Side-chain substitutions in a nanobody directed at a bacterial protein

The target is a regulator of ribonuclease activity B domain-containing protein from Alphaproteobacteria, or possibly one domain of it: MFGLFKKKSASPKNDGVRKALAAHGDDGTLVRHVIHFAYPLDDRDPGDKDAARAIVNDEIEVTYTETDDSPGIVFEHYREVASGGFDDLTNRLEDRLATIGWDYDGWECAVATGVQE

The starting binder is a nanobody of 126 residues: QVQLVESGGGPVEAGGSLRLSCAASGRIFRNAAFAWFRQAPGKEREFLSVLRWGSSEQSIADSVKGRFTMSRDPAKITVYLQMNGLKPEDTAVYYCAAAFGLRMPYLTDSSFYFDWGQGTQVTVSS

The site combines a helical surface of the target, running from Lys13 to His24, with neighboring strands that carry His33, Phe37, Tyr39 and the stretch from Tyr104 to Cys109. The nanobody approaches it mainly through its CDR1 and CDR3 loops. Residues are numbered sequentially along each chain, without an antibody numbering scheme. All structures and changes in binding described here are computed from modelled interfaces, and none is measured.

The first design makes the substitution Asp109→Gln in CDR3, where the aspartate only grazes the target's His24. Taken on its own, this change appears to be binding-neutral in the model, and the starting sequence remains the current lead. The glutamine meets His24 just as lightly, which suggests that the charge at this peripheral position matters little.

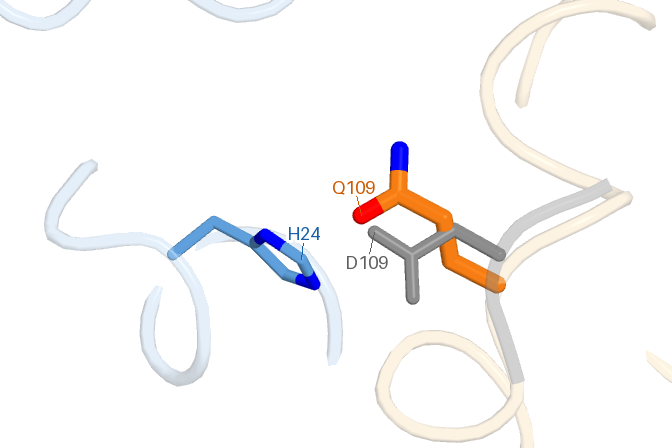
Asp109→Gln beside the target's His24, with the old side chain in gray, the new one in orange and target residues in blue. Here and below, any dashes link polar atoms that lie close in one sampled model; the text counts only contacts that most of the models share.

The next design combines Phe29→Asn + Phe114→Gln. In CDR1, Phe29 rests against the target's Lys13 and Asp105, while in CDR3, Phe114 lies on the target helix at Lys19, Ala20 and Ala23. Under this pair, the predicted affinity moves upward, and the design becomes the current lead. Asn29 stays against Asp105 and adds a hydrogen bond to its backbone, Gln114 touches Gly16, and the binder's Arg27 loses a salt bridge to the target's Glu94. A polar side chain may suit the charged surroundings of position 29 better than a ring, but the gain cannot be assigned to either substitution alone.

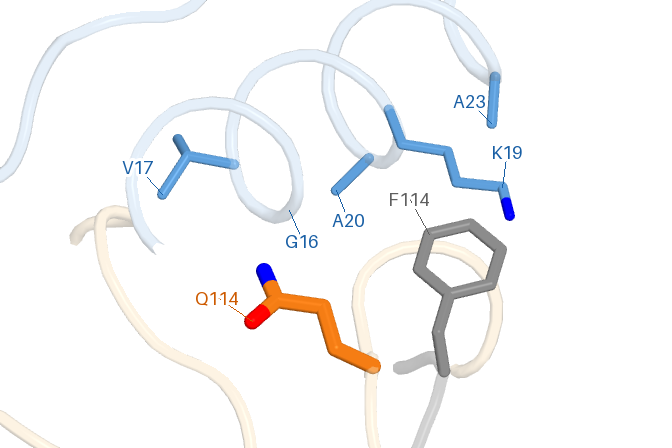
Phe114→Gln near the target's Gly16, Lys19, Ala20 and Ala23.

Gln58→Lys alters a CDR2 residue that has no lasting contact with the target. Should this substitution be made, recognition is expected to continue essentially unaltered, so it is not retained. The lysine is no more engaged than the glutamine, and its added charge presumably lies too far away to matter.

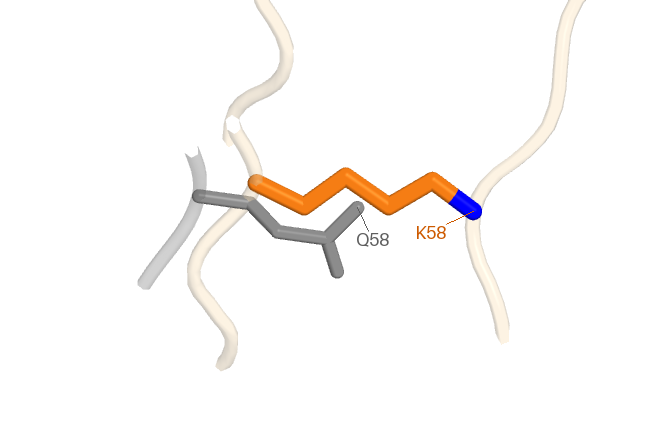
Gln58→Lys, with no target residue near enough to be drawn.

Arg30→Lys concerns a CDR1 residue that lies against the target's Tyr39 and Asp105 and hydrogen-bonds to Asp105 through its own backbone. Our model suggests that the exchange has little effect on recognition, and the current lead stands. Lysine gives up the packing against Asp105 but keeps both the Tyr39 contact and the backbone bond. Another long, flexible, positive side chain seems able to do much the same job.

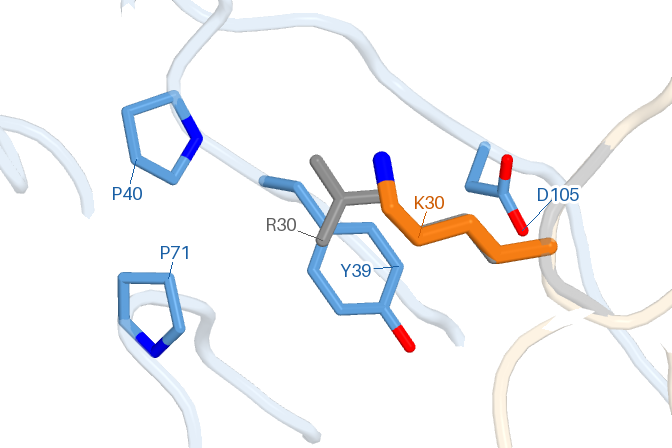
Arg30→Lys near the target's Tyr39, Pro40 and Asp105.

In Asn29→Arg + Arg103→Ser, both main loops change. Asn29 hydrogen-bonds to the backbone of the target's Asp105, while Arg103 in CDR3 hydrogen-bonds to the target's His33 and lies across Glu108, Cys109 and Ala110. Taken together, the substitutions appear to disfavor predicted binding and are discarded. Arg29 still touches Asp105, but it lacks the hydrogen bond and brings a positive charge close to the target's Lys13. Ser103 bonds to the backbone of Cys109 but loses His33 and the broader packing. Charge repulsion, lost packing or both could be responsible.

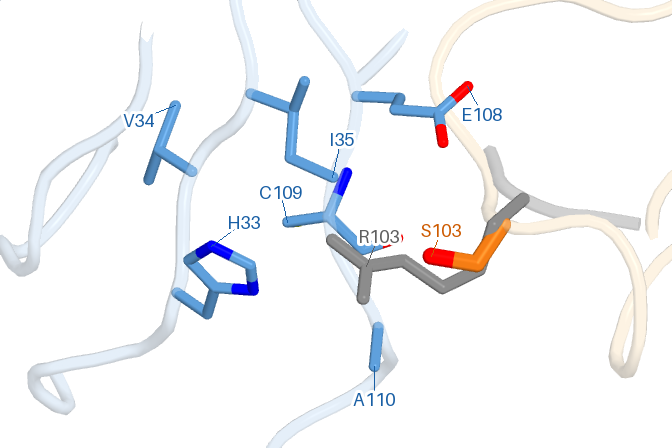
Arg103→Ser near the target's His33, Glu108, Cys109 and Ala110.

Another design pairs Arg30→Trp + Ser111→Thr. Arg30 contacts the target's Tyr39 and Asp105, and Ser111 in CDR3 hydrogen-bonds to the target's His24. Under these substitutions, the computed affinity moves sharply downward, and the current lead is kept. The model cannot place this binder on the target with confidence, so there are no reliable new contacts to interpret. A bulky indole at position 30 or an extra methyl group beside His24 might disturb the fit, but both explanations are conjecture.

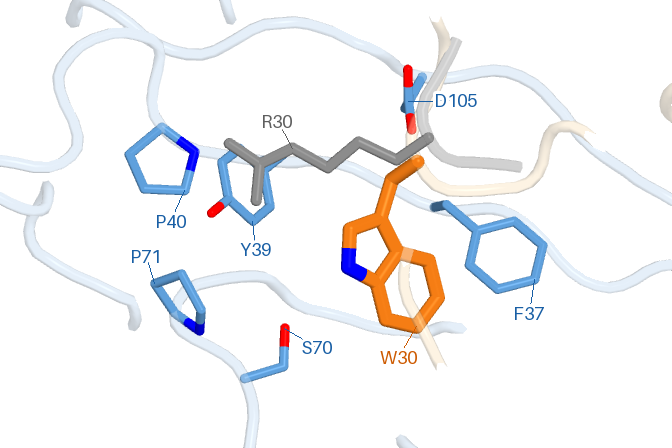
Arg30→Trp with the target's Phe37, Tyr39, Pro40 and Asp105.

Asn31→Tyr replaces a CDR1 residue that touches the target's Phe37, bonds through its backbone to Asp105 and hydrogen-bonds to the backbone of Trp107. Should this substitution be made, recognition is predicted to deteriorate, and it is not carried forward. The tyrosine merely leans on Asp105, with the hydrogen bonds and the Phe37 contact gone. A compact amide can pair with the backbone of a strand at close range, whereas the larger ring probably holds the loop away.

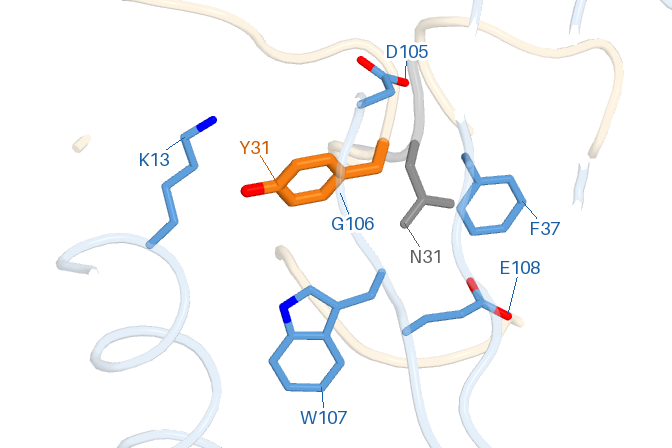
Asn31→Tyr near the target's Phe37, Asp105 and Trp107.

Arg27→Met changes a CDR1 residue that forms a salt bridge with the target's Asp103. Our model suggests that this hinders recognition, leaving the current lead in place. Methionine is long and flexible but uncharged, and it finds no stable partner. The position therefore seems to depend on a positive charge directed toward an acidic part of the target.

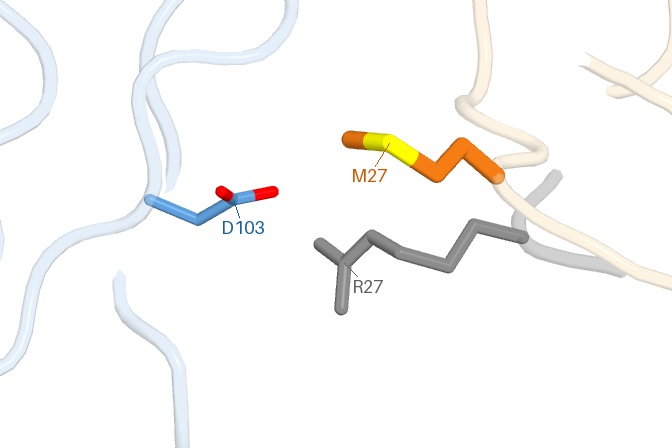
Arg27→Met beside the target's Asp103.

Arg103→Ile removes the arginine that hydrogen-bonds to the target's His33 and covers Glu108, Cys109 and Ala110. Taken on its own, it appears to be roughly neutral for predicted binding and is not adopted. Isoleucine loses the bonds to His33, yet covers the same stretch of the target and makes a backbone hydrogen bond with Cys109. Packing may thus matter more here than charge. This would fit the weaker prediction for the design containing the small Ser103, although that design also carried Arg29.

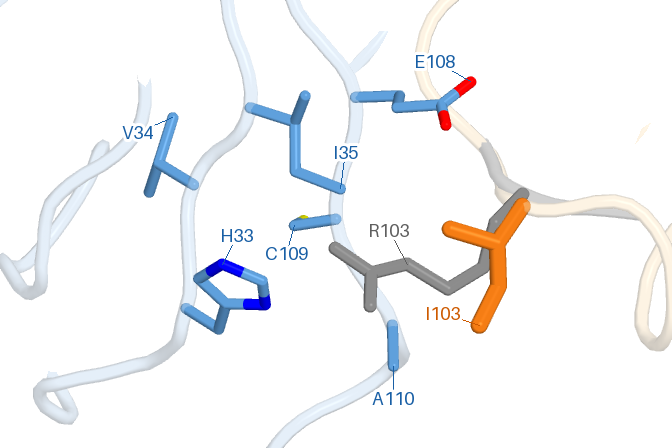
Arg103→Ile near the target's His33, Glu108, Cys109 and Ala110.

Leu102→Phe enlarges a CDR3 residue that rests on the target's Leu21. Under this substitution, the modelled affinity moves upward, and the design becomes the current lead. The ring keeps Leu21 and extends to Val17 and Ala20, probably covering this nonpolar face of the helix more completely than leucine does. Elsewhere, the binder's Arg30 gains a hydrogen bond to the backbone of the target's Pro40, while Arg103 loses its bond to the His33 backbone and its packing on Cys109 and Ala110.

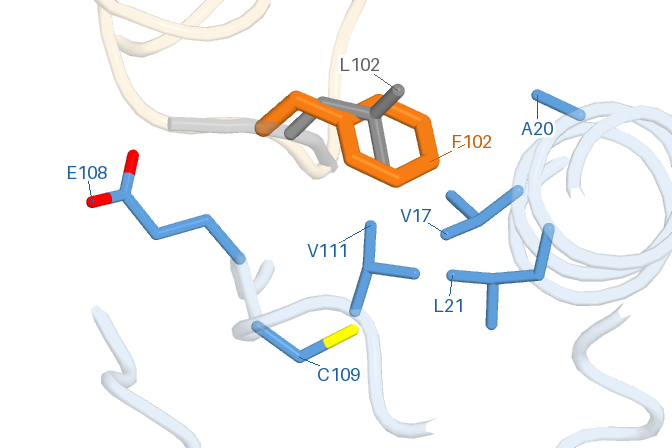
Leu102→Phe near the target's Val17, Ala20 and Leu21.

Phe112→Ile affects a CDR3 ring that touches both His24 and Val111 of the target. Should it be made, recognition is expected to deteriorate, so Phe112 stays. Isoleucine reaches only His24, and the surrounding contacts rearrange. The binder's Phe102 now touches Val111, and its Tyr106 and Asp109 touch His24, but Tyr106 loses its contact with Ala110 and its hydrogen bond to the Val111 backbone. The ring likely spans a gap that the shorter, branched side chain cannot, helping to position the rest of the loop.

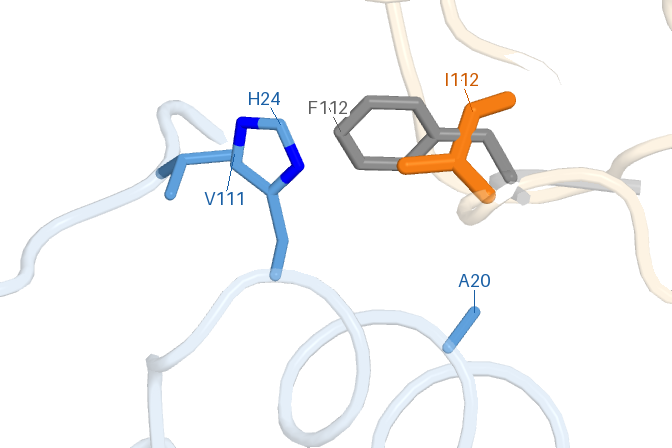
Phe112→Ile near the target's Ala20, His24 and Val111.

Ala32→Glu introduces a charge at a CDR1 position that makes no persistent contact with the target. Our model suggests that it enhances recognition, and this design becomes the current lead. The glutamate forms a salt bridge with the target's Lys13. The binder's Arg27 also gains packing and a backbone hydrogen bond with that lysine, and its Phe100 gains contact with the target's Gly106. The likely benefit is a complementary charge supplied from a previously idle position, without displacing an existing partner.

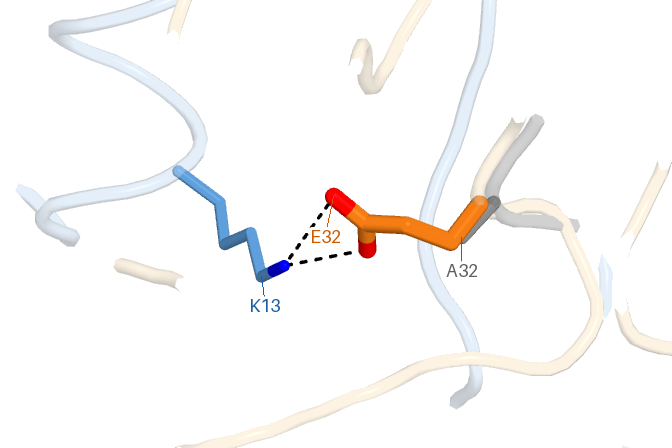
Ala32→Glu beside the target's Lys13.

Arg30→Lys + Gln58→Lys brings together substitutions previously examined separately. In the current lead, Arg30 contacts the target's Tyr39 and Asp105 and also forms a salt bridge with Asp43, while Gln58 remains clear of the target. Taken together, they appear to be binding-neutral in the model, and neither is kept. Lys30 retains the Tyr39 contact and the backbone bond to Asp105, and Lys58 finds no partner. The Asp43 salt bridge and the packing on Asp105 disappear, apparently at little cost.

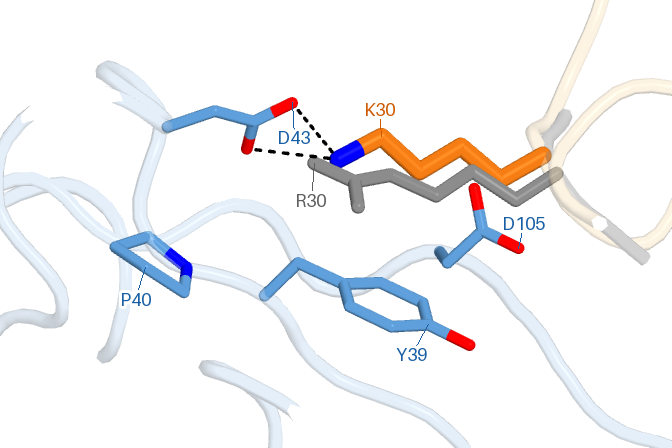
Arg30→Lys near the target's Tyr39, Asp43 and Asp105.

Phe100→Glu + Gly101→Ala changes adjacent residues of CDR3. Phe100 nestles among the target's Lys13, Val17, Gly106 and Trp107, and Gly101 makes a backbone-to-backbone hydrogen bond with Cys109. Under this pair, the predicted affinity falls steeply, and the design is set aside. Ala101 keeps the backbone bond and touches Val17. Glu100 forms a salt bridge with Lys13 but abandons the rest of the pocket, while the binder's Glu32 and Arg27 lose their hold on that lysine. The new salt bridge thus seems only to replace an existing one, at the expense of nonpolar packing, although the added methyl group at position 101 may also contribute.

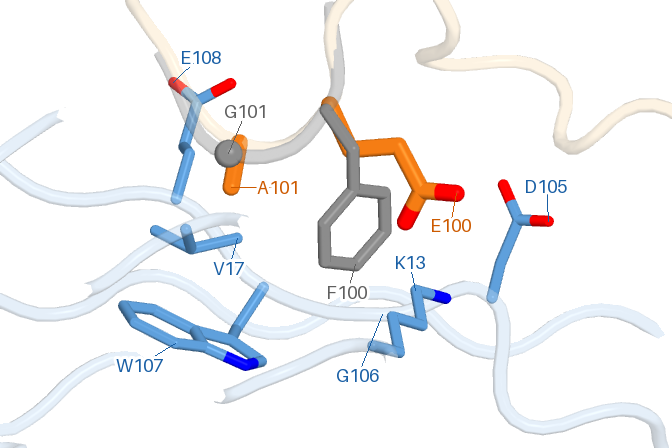
Phe100→Glu + Gly101→Ala near the target's Lys13, Val17, Gly106 and Trp107.

Arg30→Lys is also made alone in the current lead, where the arginine engages the target's Tyr39, Asp43 and Asp105. Should this substitution be made, recognition is predicted to continue much as before, and the arginine is retained. Lysine preserves the packing on Tyr39 and Asp105 as well as the backbone bond, losing only the salt bridge to Asp43. This supports the inference that the bridge is dispensable.

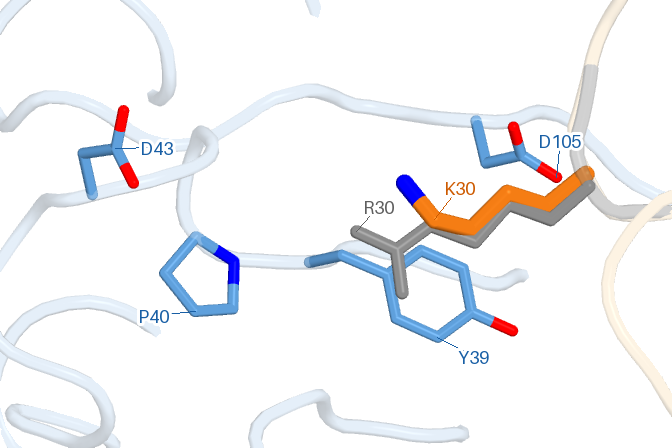
Arg30→Lys with the target's Tyr39, Pro40, Asp43 and Asp105.

The best design overall carries Phe29→Asn + Ala32→Glu + Leu102→Phe + Phe114→Gln. It is predicted to bind far better than the starting nanobody, with a confidently modelled interface, and its sequence is: QVQLVESGGGPVEAGGSLRLSCAASGRINRNEAFAWFRQAPGKEREFLSVLRWGSSEQSIADSVKGRFTMSRDPAKITVYLQMNGLKPEDTAVYYCAAAFGFRMPYLTDSSFYQDWGQGTQVTVSS

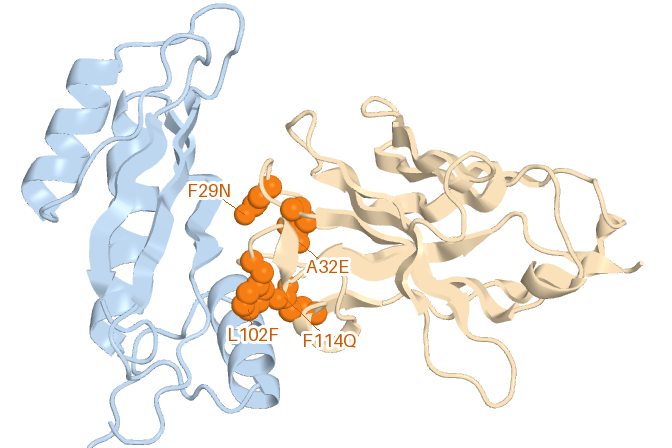
The final complex, with the target in pale blue, the binder in pale orange and the side chains that differ from the start as orange spheres.

Against this target, the predictions favor aromatic packing from CDR3 and well-placed polar residues in CDR1. In CDR3, they favor phenylalanine at 102 over the target's Val17, Ala20 and Leu21, and at 112 between His24 and Val111. Phe100 and Gly101, which fill the pocket by Trp107 and pair with the Cys109 backbone, are best left as they are, though they were only changed together. In CDR1, the model prefers a positive residue at 27 facing the target's Glu94 and Asp103, a compact asparagine at 31 against the strand, and glutamate at 32 opposite Lys13. Asn29 and Gln114 are favored as a pair.

There is latitude at binder position 30 for arginine or lysine, at 103 for arginine or isoleucine, and at the peripheral positions 58 and 109. The predictions argue against a large ring at 31, loss of the charge at 27 and a smaller branched residue at 112. With less certainty, because each was changed alongside another residue, they also discourage arginine at 29 near the target's Lys13, serine at 103, tryptophan at 30, threonine at 111, and a charged residue in place of Phe100.